User: What surface of the target does this binder cover?

Reply: The target is a pentapeptide repeat-containing protein from Gloeobacterales. The 74-residue minibinder covers a patch of loops where exposed hydrophobic side chains lie among charged ones. All structures and outcomes here are computed by comparing predicted complexes, not measured.

User: Here are the sequences.

Target: MQQPLAFDVRAFAARFLAQPAPDRLRTLQQLGLSRYSLFLTQMALTPANIVVAARFLGNPDRVKFPDLRGVELAGLDLSGVNWIRGDLSSADLHHCKLIRADLLFVRFDRANLSGADLGGATLNETRWSGTLVDGCHFGTGHGLTAAQRYDLQARGGQFAKGDFANAQP

Starting binder: MLSEKLKEIIRELKKLGYNMPALDKVETPEDLIEILDIFVDSYSMPEFKNDPKKKKAVELFKKYLEEAEKEAAQ

Folding the sequences together gives this model.
Amino acid sequence: MQQPLAFDVRAFAARFLAQPAPDRLRTLQQLGLSRYSLFLTQMALTPANIVVAARFLGNPDRVKFPDLRGVELAGLDLSGVNWIRGDLSSADLHHCKLIRADLLFVRFDRANLSGADLGGATLNETRWSGTLVDGCHFGTGHGLTAAQRYDLQARGGQFAKGDFANAQP
Amino acid sequence: MLSEKLKEIIRELKKLGYNMPALDKVETPEDLIEILDIFVDSYSMPEFKNDPKKKKAVELFKKYLEEAEKEAAQ
């Protein structure tokens, strides 16, 4: 493992985000963070994303759940991503593909999911306070309560034709 | 490799509504421990303090976790 003379996690994160995806993947493998490679290798180099990447790179052995507060991932195909217990508060996810994503316990408070595709995602125990969902495609909304489904639909979320028998027990 | 006991735990989690890709990717007791730790930690947060269904679920998940930990130690 390479360490800078004075460890500066933000500078490390900026260099990481400046690298092509294969180089990032090698770094993640060395740090034991391969489980998060789907989004960490696609993140754009922005000031917000430097802060986010630093949360993973600064103490990789202590990463328990993904802290993605404020992350900018708009337009990316993140289908199948495992974000279980993740904090996506204030994230920019507009037009993301999150098809069949594992979103159990995710916080989307104040996030922008406008135009995103969540078809087939697992949405049990998700939080949606202040979330922008206009044009967001929820598929059948697996895991949402009936109250959550009604609320998200009223905010412009789109659901495939189905019944509330699939609502969370 | 998963024992039949741990495979049954995965089936029970799916019956409870946790039909998710992470469970389909479980190959070792350690994989299941990671998921069960998330469930126990998440439902132990203060926002579920007064939810008797979730409190019952936590006790069940702790029993599943003990079993997975026993098998990981073998």

The first round is M20H+K25L+S42E. The binder's loop residue Met20 lies against target Ile84, Asp102, Leu104 and Thr122, its Lys25 grazes target Gly80, and its Ser42 meets target Phe105. This would impair predicted recognition. True?

Reply: True, modelled recognition is impaired, and the binder has no reliable placement. Polar or charged groups may suit the hydrophobic patch poorly, but no single swap can be blamed. The start remains the parent sequence, on which new swaps are made.

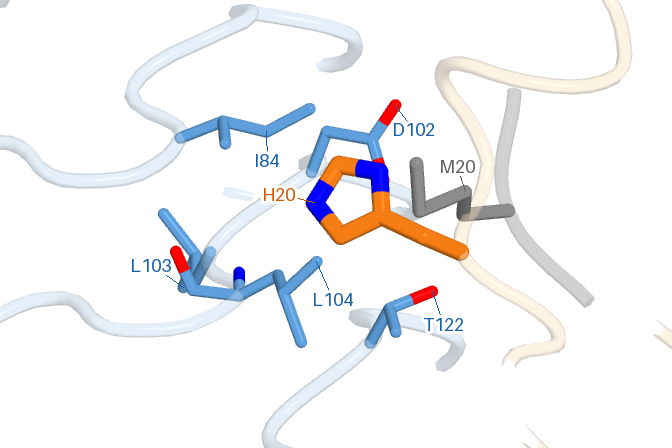
M20H overlaid on the earlier pose near target Ile84, Asp102 and Leu104, with the old side chain gray, the new one orange and target residues blue. Here and below, any dashes link polar atoms that lie close in one sampled model; the description keeps to bonds found in a majority of the models.

User: Binder Leu16, in helix 1, has no lasting contact, while Asp41, in helix 3, forms a salt bridge with target Arg85. Does L16F+D41A weaken or strengthen binding?

Reply: Neither; predicted binding is steady. Neither new residue engages the target, and binder Met45 also loses its packing against Arg85. The bridge appears dispensable here.

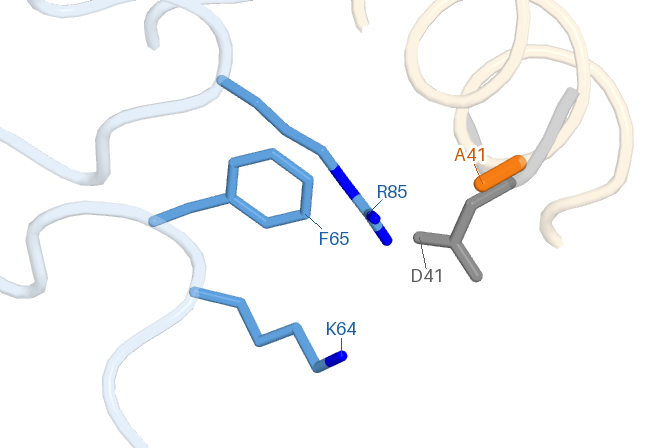
D41A beside target Phe65 and Arg85.

User: The binder's Glu34, in helix 3, makes no stable contact, and its loop residue Glu47 pairs with target Arg127. Is binding preserved, improved, or reduced following E34F+E47Y?

Reply: Preserved, in the prediction. Phe34 finds no partner, while Tyr47 rests against Arg127. An aromatic ring beside arginine may compensate for the lost charge pair.

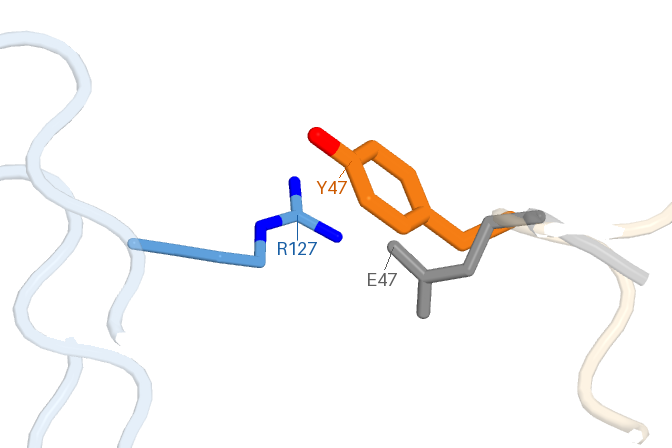
E47Y beside target Arg127.

User: Does M20R+K53N leave binding intact? Binder Met20 spans the patch around target Leu104, while Lys53, in helix 4, has no regular partner.

Reply: Yes, computed binding is essentially untouched. Arg20 retains contact with target Ile84 and Leu104 and forms a salt bridge with Asp102, although binder Tyr18 leaves Leu104. Arginine's long hydrocarbon stem probably stands in for methionine. None of these neutral swaps is carried forward.

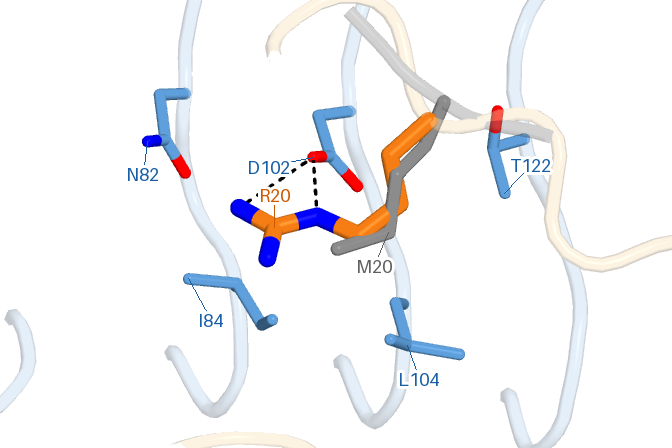
M20R among target Ile84, Asp102 and Leu104.

User: M20Y+P21N+S42V replaces binder Met20 on that patch, Pro21 in helix 2 against target Asp102, and Ser42 in helix 3 against target Phe105. Recognition would suffer. True?

Reply: True, it is predicted to suffer. No dependable arrangement emerges, so contacts cannot explain why. Losing proline's rigidity or adding a branched side chain at 42 might contribute.

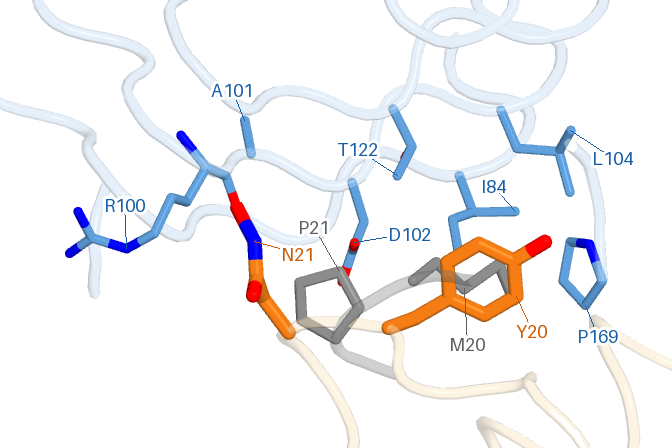
M20Y+P21N near target Arg100, Asp102 and Leu104.

User: Does M20Y+I38D+M45D weaken or strengthen binding? Besides Met20, it changes binder Ile38, which reaches from helix 3 to target Phe65 and Ile84, and loop residue Met45, which leans on target Arg85.

Reply: It weakens predicted binding, leaving the docking uncertain. Aspartate at 38 is a plausible cause, since burying a charge against hydrophobic residues is costly, but it is not tested alone.

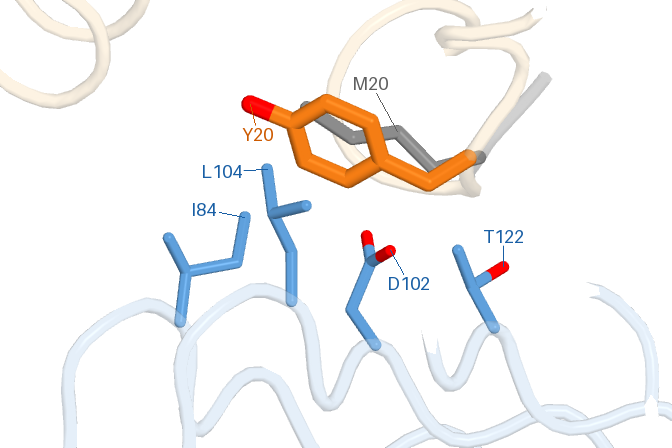
M20Y overlaid on the earlier pose near target Ile84, Asp102 and Leu104.

User: Binder Ile38 touches target Phe65 and Ile84, Ser42 touches target Phe105, and Lys54, in helix 4, pairs with target Glu125. Is binding preserved, improved, or reduced following I38V+S42H+K54L?

Reply: Reduced, as modelled, with no convincing bound position. Shorter reach at 38, crowding at 42 and the missing charge at 54 are all possible reasons.

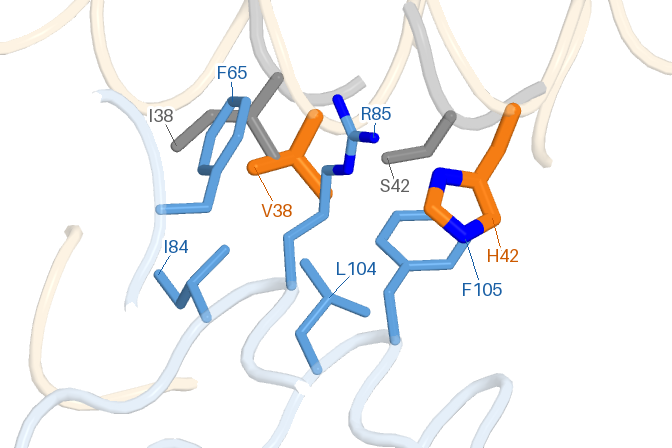
I38V+S42H near target Phe65, Ile84 and Phe105.

User: Does Y18M+Y43H+K54E leave binding intact? The binder's loop residue Tyr18 covers target Leu104. Its Tyr43, in helix 3, contacts target Phe105 and hydrogen-bonds to target Glu125, the partner of binder Lys54.

Reply: No, it is expected to impair binding, and the complex is poorly defined. Histidine may not reach as far as tyrosine, and Glu54 could repel Glu125.

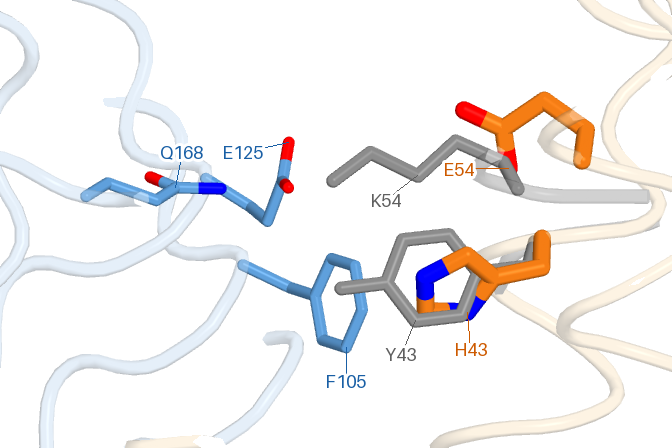
Y43H+K54E overlaid on the earlier pose near target Phe105 and Glu125.

User: L16Y+I38E changes binder Leu16, which lacks a steady partner, and Ile38, which sits on target Phe65 and Ile84. This would impair recognition. True?

Reply: True, predicted recognition falls, and no trustworthy pose is found. As with aspartate, an acid at 38 probably mismatches its hydrophobic neighbours, though Tyr16 could contribute.

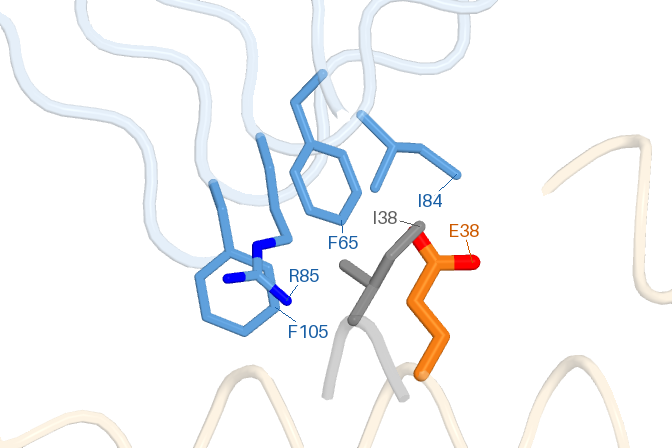
I38E near target Phe65, Ile84 and Arg85.

User: Binder Tyr18 and Met20 share target Leu104, and binder Asp41 pairs with target Arg85. Does Y18W+M20Y+D41Y weaken or strengthen binding?

Reply: Neither; computed binding holds steady. Trp18 reaches target Gln168 and Pro169, Tyr20 hydrogen-bonds to target Asp102 while covering Leu104 and Thr122, and Tyr41 lies against Arg85. Other contacts shift, and binder Lys54 loses its salt bridge. Gains may offset losses. Tyrosine can evidently fit at 20, so its earlier setbacks may reflect the accompanying swaps.

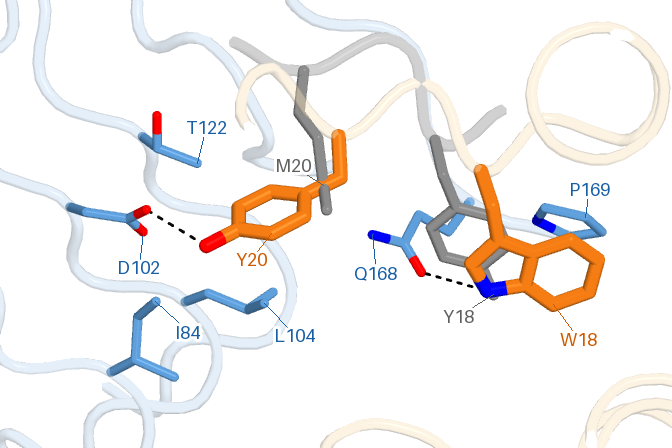
Y18W+M20Y near target Asp102, Leu104, Gln168 and Pro169, with the old binder overlaid on the new pose.

User: Binder Ser42 meets target Phe105, and Met45 meets target Arg85. Is binding preserved, improved, or reduced following S42G+M45G?

Reply: Preserved, according to the prediction. Gly42 only brushes Arg85 and Phe105, and Gly45 has no lasting contact, suggesting that neither original side chain is essential. The parent sequence is still the start.

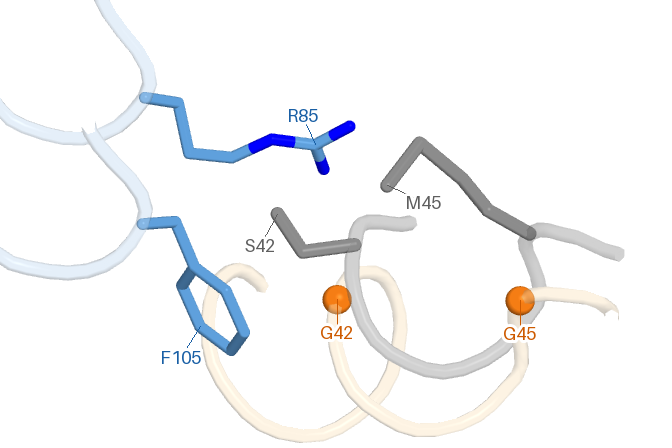
S42G+M45G beside target Arg85 and Phe105.

User: Does N19P+P21V leave binding intact? The binder's loop residue Asn19 makes a backbone hydrogen bond with target Thr122, and its Pro21 rests on target Asp102.

Reply: Yes, and predicted binding improves greatly. Pro19 settles against target His142, and Val21 makes a backbone hydrogen bond to Asp102, while binder Met45 loosens from target Arg85. Unlike proline, valine has a backbone NH to offer a carboxylate, and proline at 19 may stiffen the loop. Either swap could drive the gain, and both enter the parent sequence.

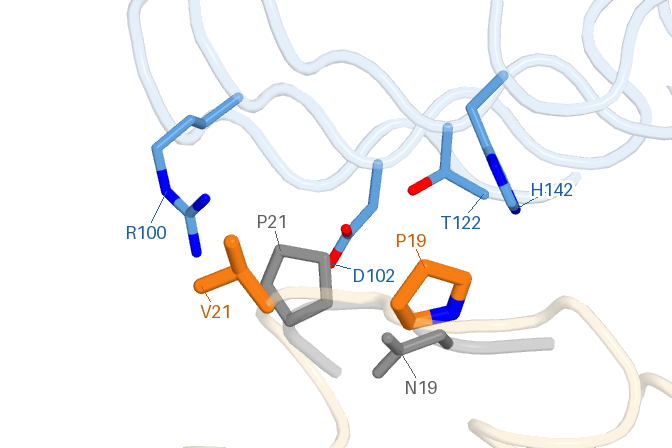
N19P+P21V near target Asp102, Thr122 and His142.

User: Binder Leu16 has no stable contact, Ala22 in helix 2 bonds through its backbone to target Asp102, and Asp41 pairs with target Arg85. L16M+A22V+D41E would impair recognition. True?

Reply: Not true; modelled recognition improves. Val22 keeps the backbone bond and adds packing against Asp102, Glu41 keeps the salt bridge, and Met16 stays unengaged. The extra packing may help, as may glutamate's greater preference for helices. All three join the parent sequence.

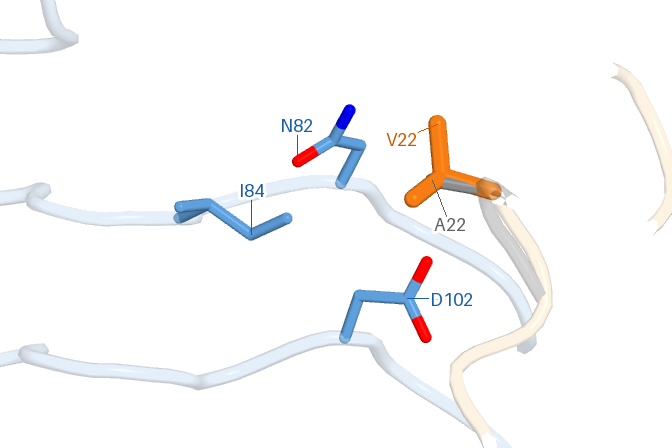
A22V near target Asn82, Ile84 and Asp102.

User: Does F39Y+K54Y weaken or strengthen binding? Binder Phe39, in helix 3, presses on target Leu104, and Lys54 pairs with target Glu125.

Reply: It weakens predicted binding sharply, and the binder cannot be placed reliably. A hydroxyl at 39 may be hard to bury, or a ring at 54 may fit badly. Losing the bridge seems an incomplete explanation, since it disappears in an earlier neutral round. Both swaps are dropped.

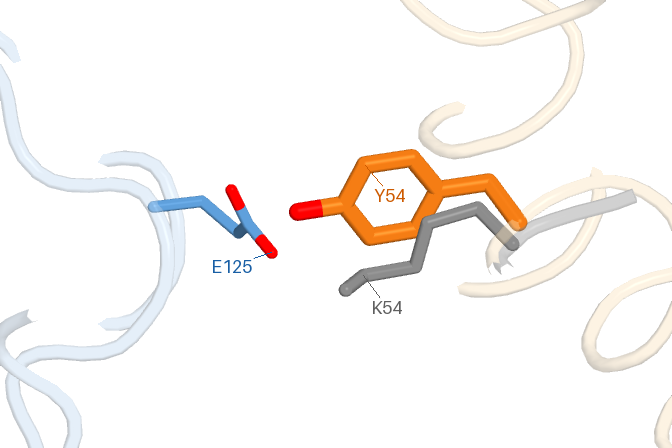
K54Y overlaid on the earlier pose beside target Glu125.

User: Binder Ser42 now hydrogen-bonds to target Arg85 and touches Phe105, while binder Met45 just grazes Arg85. Is binding preserved, improved, or reduced following S42G+M45K?

Reply: Improved, in the prediction, and both swaps are kept. Gly42 skims Phe105, Lys45 has no steady partner, and binder Ile38 trades target Phe65 for Phe105. Glycine may let helix 3 settle differently, but the contacts do not clearly explain the gain. Because S42G+M45G is neutral on the starting design, Lys45 or the intervening swaps may matter.

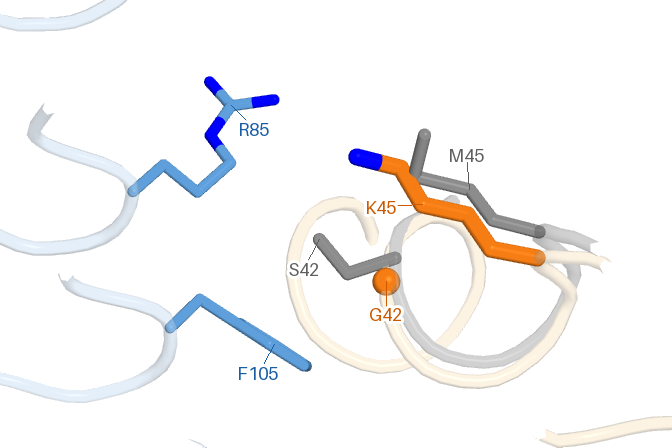
S42G+M45K beside target Arg85 and Phe105.

User: Which design is best overall?

Reply: The one carrying L16M+N19P+P21V+A22V+D41E+S42G+M45K. It is predicted to bind far better than the start, with a confidently modelled interface.

Final binder: MLSEKLKEIIRELKKMGYPMVVLDKVETPEDLIEILDIFVEGYSKPEFKNDPKKKKAVELFKKYLEEAEKEAAQ

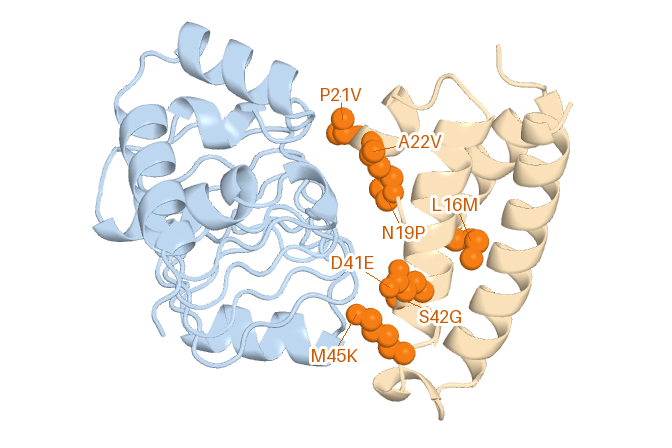
The whole final complex, with the target pale blue, the binder pale orange and side chains that differ from the start as orange spheres.

User: What does this target want from a binder?

Reply: The predictions favor backbone NH groups at binder positions 21 and 22, both valine here, facing target Asp102. Nearby, they favor binder Pro19 against target His142, while binder Gly17 makes backbone hydrogen bonds to target Asn124 and His142.

They also favor hydrophobic cover for target Ile84, Leu104 and Phe105, supplied by binder Tyr18, Met20, Ile38, Phe39, Tyr43 and Phe48, with Tyr43 also hydrogen-bonding to target Glu125. Position 20 can accept arginine or, in one combination, tyrosine. Binder Glu41 and Glu47 pair with target Arg85 and Arg127, though these bridges appear replaceable.

The predictions argue against acids at 38, anything larger than serine at 42, and the combinations that alter Phe39 or Tyr43 together with Lys54. Each caution is an inference, because every round changes several residues at once.